Mutating an antibody Fv against DNA topoisomerase IV

The target is DNA topoisomerase IV from Flavobacteriaceae, possibly a single domain: MRKLSVIIVVICLSCYTPKRDCQDFKLGKFKYEALVDGELEQTLFIRNDSLQIEVYKNQTDTSEIRWINDCEFILTPLHPESILDQYQMHMKIISTTKNSYTFQYNVVGETQKETGRATKVEP

The starting Fv, with heavy (HC) and light (LC) chains each numbered sequentially: VH: EVQLQQSGPELVKPGASVKISCKASGYTYTNSSFNWVKQSHGKSLEWIGDIARFNGKLSYNQKFKARATLTVDKSSSTAYMELRSLTSEDSAVYYCVKEYGPFFFPGYKEVWGTGTTVTVSS VL: DIVMTQSPASLAVSLGQRATISCRASKSVSYHGKNRLHWYQQKPGQPPKLLIYLAKNRISGVPVRFSGSGSGTDFTLNIHPVEEEDVATYYCQHSSKNLSTFGSGTKLEIK

Modelled complex:
């Protein structure tokens, strides 16, 4: 009885998979957090049907958004300003909660991925 | 915090070449670039060029394009600038500057290296 | 190419007063609603330090007595009130995807 109960608990823990309801995050305002060279950076993002707008103080950066599926999208800067924004960014939502998600991102065509977290700001 | 450590001072003869290194501490964010800037005797600053870390894409100031070569080694997080056919006018402090891309950092962030003094003796 | 003209070349200001530094571009530095002009401070023996980006936005940690203004071709850095630690050379810079250009600098001194 006791030994079997321990085995069952271990098996159940290894089978847990976080739920992913990506459609709840297609529109709205979000606070993004990511580590950039070991420092926590925070930005505000606003997403609608066609654009994602990154807001920092009184400045904005706007990208076109193209959804590949419910949980993945491509960002393309509207007005490239340097050699750093002449390419597309792949975004993938990898887990969700009621009001937040975690994501991976990479430059399209590159294999190195970074991670971040986003939290809804106001309904 | 990321720091940029540059190679030490160089004393070279006219017509020679110099290769300056710039090593980034710790993990280096992929969406970033290394700029190189020249400063002659505490005078005005001149931009030499820019190299994107992830794919090696380049942009050069036309004034330096024929004589400068920018490279990056991703495995060691080290950027390099080679300047050829040196003259006394190349005597200056050379800075590397790490610049970050717009995604997830919409403001401006840049990190300046310690500087490398190059002296071209005539 | 864009030429950045700073004035004055040097400036002596009493403690607590206003320092005004001008930067003029040979053509507009505006790009899709952003003025791509930045201000740097350089103290002797140190690399330049970015103070203000996109004409008016202070970098985190920069005191509010530093303010940037202007658009298009004409830009101003104001320091008010001037403090002893502000003794430095100040540079404006224009940046684009193809070129970055600095002004000739303005040396600020306390009189």
């Amino acid at each position: 009885m006791r030994k079997l109960s321990v085995i069952i608990v271990v098996i159940c823990l290894s089978c847990y998979t976080p739920k992913r309801d990506c459609q709840d995050f297609k529109l709205g305002k979000f606070k993004y957090e990511a580590l950039v060279d070991g420092e926590l950076e925070q930005t505000l993002f606003i997403r609608n049907d066609s654009l994602q707008i990154e807001v920092y103080k009184n400045q904005t950066d706007t990208s076109e958004i193209r959804w590949i599926n419910d949980c993945e999208f491509i960002l393309t800067p509207l007005h490239p300003e340097s050699i750093l924004d002449q390419y597309q960014m792949h975004m993938k939502i990898i887990s969700t909660t009621k009001n937040s998600y975690t994501f991976q991102y990479n430059v399209v065509g590159e294999t190195q991925k970074e991670t971040g977290r986003a939290t809804k700001v106001e309904p | 915090e990321v720091q940029l450590q540059q190679s030490g001072p160089e004393l070279v003869k006219p017509g020679a070449s110099v290769k300056i290194s710039c090593k980034a501490s710790g993990y280096t964010y992929t969406n970033s670039s290394f700029n190189w800037v020249k400063q002659s005797h505490g005078k005005s600053l001149e931009w030499i060029g820019d190299i994107a870390r992830f794919n090696g894409k380049l942009s050069y100031n036309q004034k330096f394009k024929a004589r400068a070569t920018l490279t990056v080694d991703k495995s060691s997080s080290t950027a390099y600038m080679e300047l050829r056919s040196l003259t006394s006018e190349d005597s200056a402090v050379y800075y590397c500057v790490k610049e970050y891309g717009p995604f997830f950092f919409p403001g401006y962030k840049e990190v300046w290296g310690t500087g490398t003094t190059v002296t071209v003796s005539s | 190419d864009i030429v950045m003209t700073q004035s004055p070349a040097s400036l002596a200001v009493s403690l607590g007063q206003r320092a005004t530094i001008s930067c003029r571009a040979s053509k507009s530095v505006s790009y899709h609603g952003k003025n791509r002009l930045h201000w740097y401070q350089q103290k002797p023996g140190q690399p330049p330090k970015l103070l203000i980006y996109l004409a008016k936005n202070r970098i985190s940690g920069v005191p509010v007595r530093f303010s940037g203004s202007g658009s298009g071709t004409d830009f101003t850095l104001n320091i008010h009130p001037v403090e002893e630690e502000d003794v430095a050379t100040y540079y404006c810079q224009h940046s684009s995807k193809n070129l970055s250009t600095f002004g000739s600098g303005t040396k600020l001194e306390i009189k």

All structures and binding changes here are computed predictions, not laboratory measurements.

Step 1 is HC N31L + LC H32Y. The asparagine in CDR-H1 only grazes target L84, Y87 and M89, while the histidine in CDR-L1 rests on target H79. The pair outperforms the starting design in silico and becomes the running best. The leucine packs against target Y87 and M89, and the tyrosine keeps the H79 contact. A nonpolar side chain plausibly suits that hydrophobic patch better than an amide, though neither mutation is tested alone.

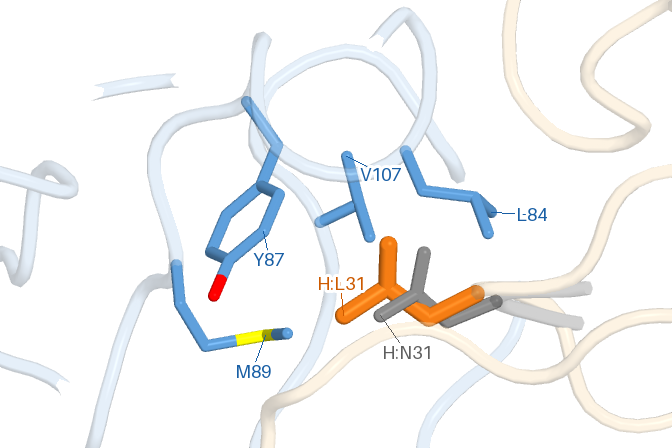
HC N31L near target L84, Y87, M89 and V107, with the old side chain gray, the new one orange and target residues blue. Here and below, any dashes link polar atoms that lie close in one sampled model; the text follows the consensus of the predictions, so the two can differ.

Step 2 makes HC Y29I + HC F105Y. The CDR-H1 tyrosine lies on target V36 and has a backbone hydrogen bond with D37; the CDR-H3 phenylalanine touches target V36 and E41. The modelled interaction gets weaker, so both are dropped. The isoleucine finds no stable partner, and the new tyrosine retains only V36. Either loss could be responsible.

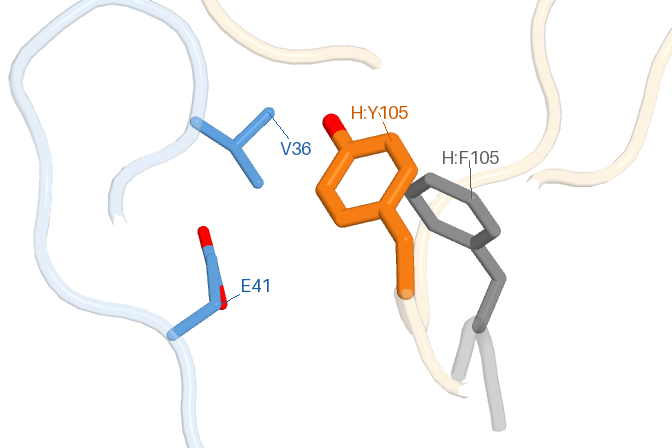
HC F105Y beside target V36 and E41.

In step 3, HC F54M + HC G107Y, the CDR-H2 phenylalanine starts against target L84, Y87 and E110, and the CDR-H3 glycine skims target Y56. This is predicted to be harmless but no improvement, and the running best stands. Methionine trades target L84 for V107, while the tyrosine hydrogen-bonds to target E81. A flexible nonpolar chain can apparently stand in for the ring.

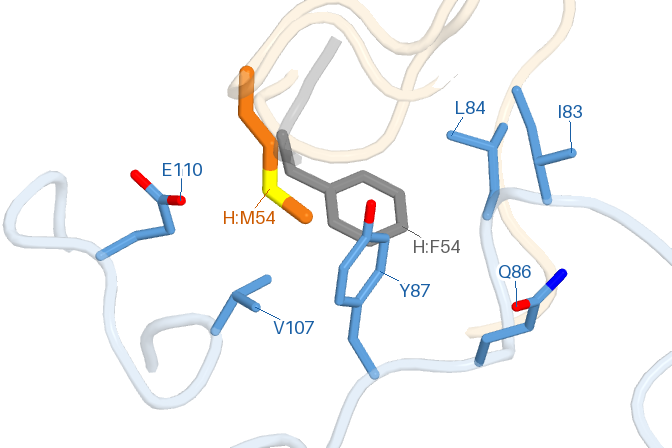
HC F54M among target L84, Y87, V107 and E110.

Step 4 combines HC P102D + LC N57Q. The CDR-H3 proline sits against target L84 and D85, and the CDR-L2 asparagine hardly reaches target K57 and Q59. The modelled interaction gets stronger, and both mutations join the running best. The aspartate packs against target Y105 and hydrogen-bonds to it, while the longer glutamine hydrogen-bonds to target N58. Either bond may help, and removing proline may let the loop settle differently. Contacts also change elsewhere, with HC N55 gaining a hydrogen bond to the target Q86 backbone and HC Y29 leaving target V36.

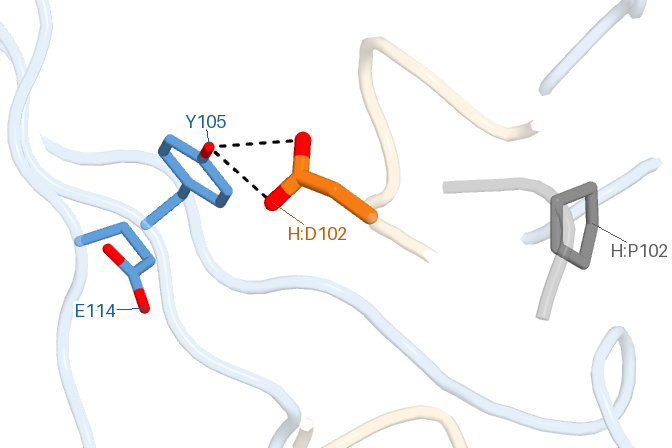
HC P102D near target Y105 and E114, with the old binder laid onto the new pose.

Step 5 brings HC S33A + HC F54L. The CDR-H1 serine touches target I83 and L84, and the phenylalanine now covers target L84, Q86, Y87 and E110. Predicted binding is essentially unchanged, and neither is kept. Alanine holds only I83, while leucine contacts target Y87, V107 and E110, as methionine did. Neither the hydroxyl nor the ring seems essential.

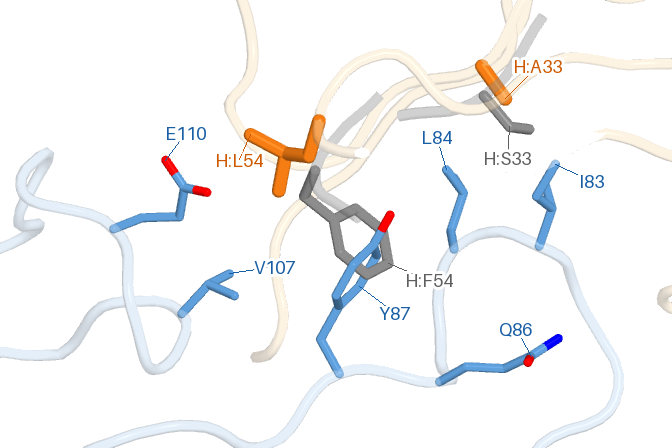
HC S33A + HC F54L around target I83, L84, Y87 and V107.

For step 6, HC A52L + LC R36Y, the CDR-H2 alanine begins on target I83 and the CDR-L1 arginine forms a salt bridge with target E81. The variant performs on a par with the running best in silico and is set aside. Leucine adds target L84, but HC S33 and HC F54 lose it, so packing may simply be redistributed. Tyrosine still leans on E81, without the charge pairing.

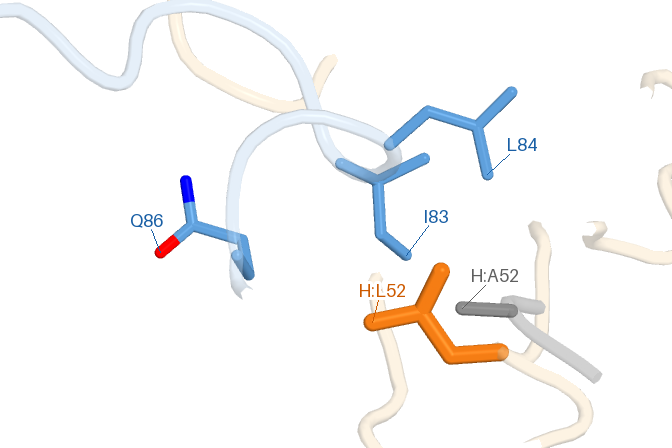
HC A52L beside target I83, L84 and Q86.

Step 7 is HC R53P + HC F54L, both in CDR-H2. The arginine just brushes target E110, next to the phenylalanine on target L84, Q86, Y87 and E110. The pair is predicted to be harmless, with no gain to carry forward. Proline makes no lasting contact, and leucine again takes target Y87, V107 and E110. The arginine probably contributes little.

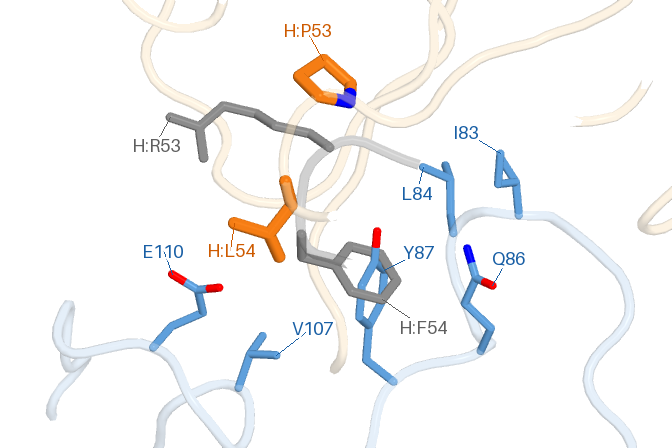
HC R53P + HC F54L near target Y87, V107 and E110.

Step 8 introduces HC S32Y + HC N55K. The CDR-H1 serine is marginally in contact with target L84, and the CDR-H2 asparagine bonds to the target Q86 backbone. This underperforms in silico and is discarded. The tyrosine gains nothing from its bulk, and the lysine has no steady partner. The lost hydrogen bond could matter, but it also disappears in step 5 without a penalty, so the explanation is incomplete.

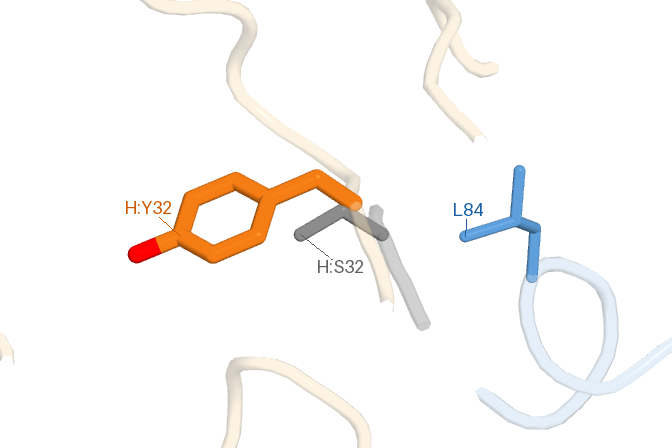
HC S32Y next to target L84.

In step 9, HC T30A + HC P106V, the CDR-H1 threonine packs against target V107 and E110 and hydrogen-bonds to Q112, while the CDR-H3 proline lies on target Y56 and Q59. The combination is predicted to be harmful, and the running best stays. Alanine keeps only V107 and valine only Y56, and neighbouring HC F105 loses target E41 and Q42. The cost may come from the missing hydroxyl, from a loop no longer braced by proline, or both.

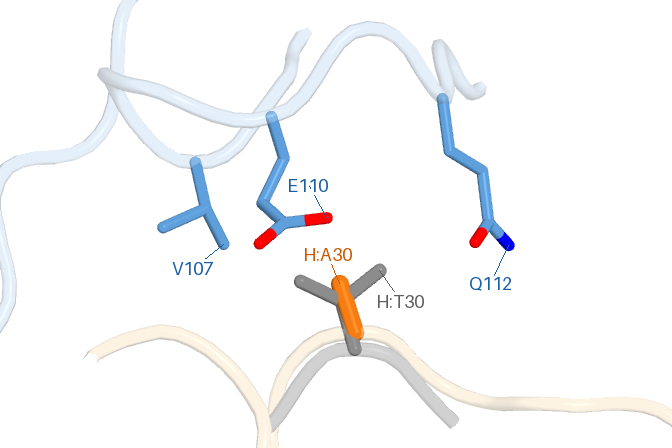
HC T30A with target V107, E110 and Q112.

Step 10 makes HC F104I + HC P106Y in CDR-H3. The phenylalanine nestles among target Y32, T43, F45, M91, F103 and Y105, with a backbone hydrogen bond to T43; the proline rests on target Y56 and Q59. The modelled interaction weakens, so neither is adopted. Isoleucine preserves the backbone bond but packs only against Y32 and F45, and the tyrosine scarcely meets Y56. The smaller, branched side chain likely underfills this aromatic pocket, although losing proline may also count.

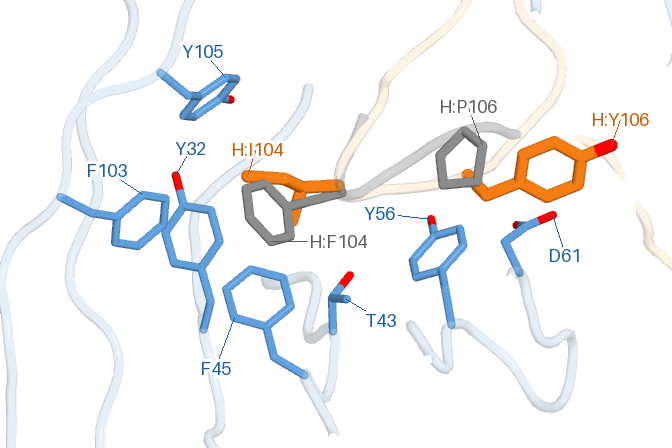
HC F104I + HC P106Y among target Y32, T43, F45, Y56, F103 and Y105.

Step 11, also in CDR-H3, is HC Y100E + HC F103L. The tyrosine only grazes target L84, whereas the phenylalanine spreads over target E54, L75, Y87, M89 and M91. The pair underperforms by a wide margin in silico and is dropped. Neither new residue holds a contact, the pose shifts, and HC D102 and HC F104 lose their hydrogen bonds to the target. The ring at HC 103 looks like an anchor, but the added charge could also disturb the loop.

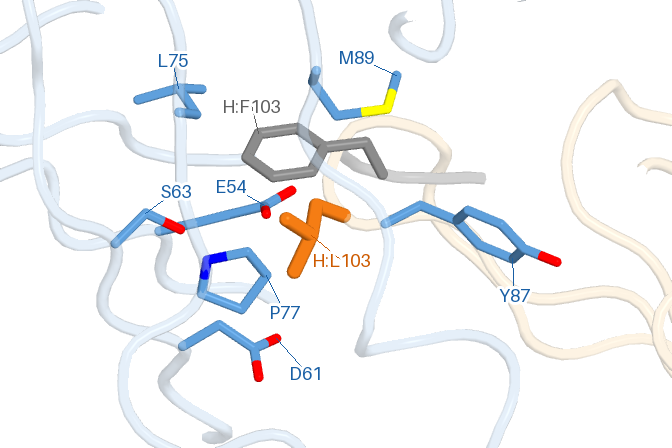
HC F103L near target E54, L75, Y87 and M89.

Step 12 pairs HC F105W + HC K109H. The phenylalanine now lies across target Y32, A34, V36, E41, Q42, T43 and Y56, and the CDR-H3 lysine makes a salt bridge with target D37. The modelled interaction gets much weaker, leaving the running best in place. Tryptophan loses Q42 and T43, and histidine, shorter and mostly uncharged, loses the salt bridge. A poorer ring fit and the missing charge are both plausible causes.

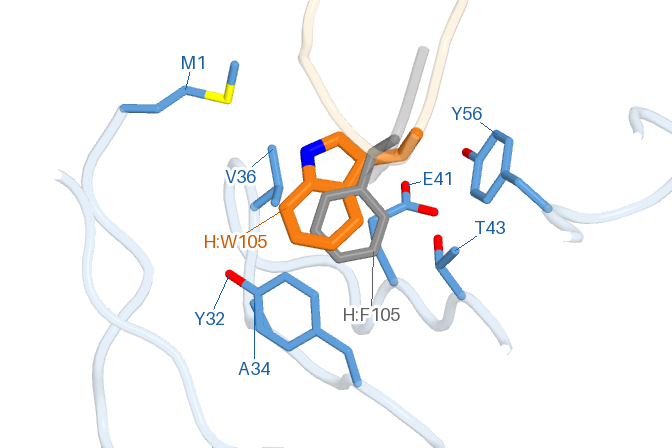
HC F105W against target Y32, A34, V36, E41, T43 and Y56.

Step 13 is HC D50N + HC F104G. The CDR-H2 aspartate touches target I83, and the phenylalanine occupies the pocket around target Y32, F45 and F103. This is predicted to be very harmful and is not kept. Asparagine still meets I83, but glycine merely skims target Y56 and the binder shifts position. Emptying the pocket is the likelier cause, though it is not isolated.

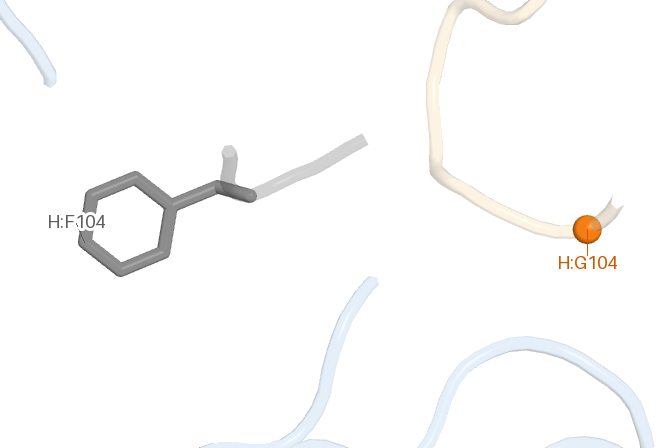
HC F104G with the old binder laid onto the new pose and no target residue close enough to draw.

Step 14 applies HC F104Y + HC G107Y to that same pocket phenylalanine and the glycine near target Y56. The variant underperforms in silico, and the running best is retained. The tyrosine at HC 104 keeps all the phenylalanine's contacts, and the other gains a hydrogen bond to target D85, so contacts alone do not explain the decline. Since HC G107Y was tolerated in step 3, in a different background, a hydroxyl buried in the pocket is a reasonable suspect.

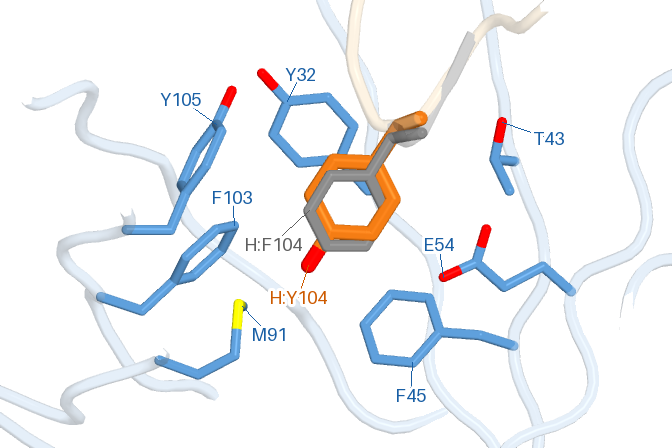
HC F104Y among target Y32, T43, F45, M91, F103 and Y105.

The best design overall comes from step 4 and carries HC N31L + HC P102D + LC H32Y + LC N57Q. It far outperforms the start in silico, with a confidently predicted interface.

Its sequence is: VH: EVQLQQSGPELVKPGASVKISCKASGYTYTLSSFNWVKQSHGKSLEWIGDIARFNGKLSYNQKFKARATLTVDKSSSTAYMELRSLTSEDSAVYYCVKEYGDFFFPGYKEVWGTGTTVTVSS VL: DIVMTQSPASLAVSLGQRATISCRASKSVSYYGKNRLHWYQQKPGQPPKLLIYLAKQRISGVPVRFSGSGSGTDFTLNIHPVEEEDVATYYCQHSSKNLSTFGSGTKLEIK

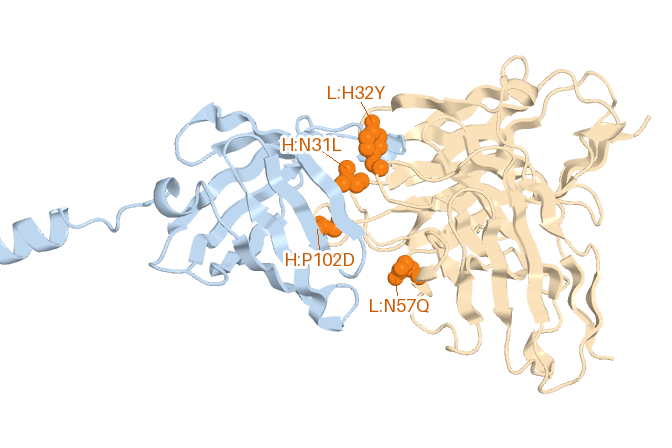
The whole final complex, with the target pale blue, the binder pale orange and side chains that differ from the start as orange spheres.

For this target, the predictions favor phenylalanines at HC 103, 104 and 105, spread over the largely hydrophobic strand surface that includes target Y32, V36, F45, L75 and M91. Every variant altering one of them does worse, though always alongside another mutation. Around that core, they favor HC P106 on target Y56, a positive HC K109 facing target D37, and HC T30 bonding to target Q112. The gains come with leucine at HC 31 against target Y87, tyrosine at LC 32 on target H79, and hydrogen-bonding side chains at HC 102 and LC 57 reaching target Y105 and N58.

HC 54 accepts phenylalanine, methionine or leucine, and HC 33, 52 and 53 and LC 36 appear forgiving. The predictions argue against shrinking, enlarging or hydroxylating the CDR-H3 rings, and against swapping an engaged polar side chain for one that finds no partner.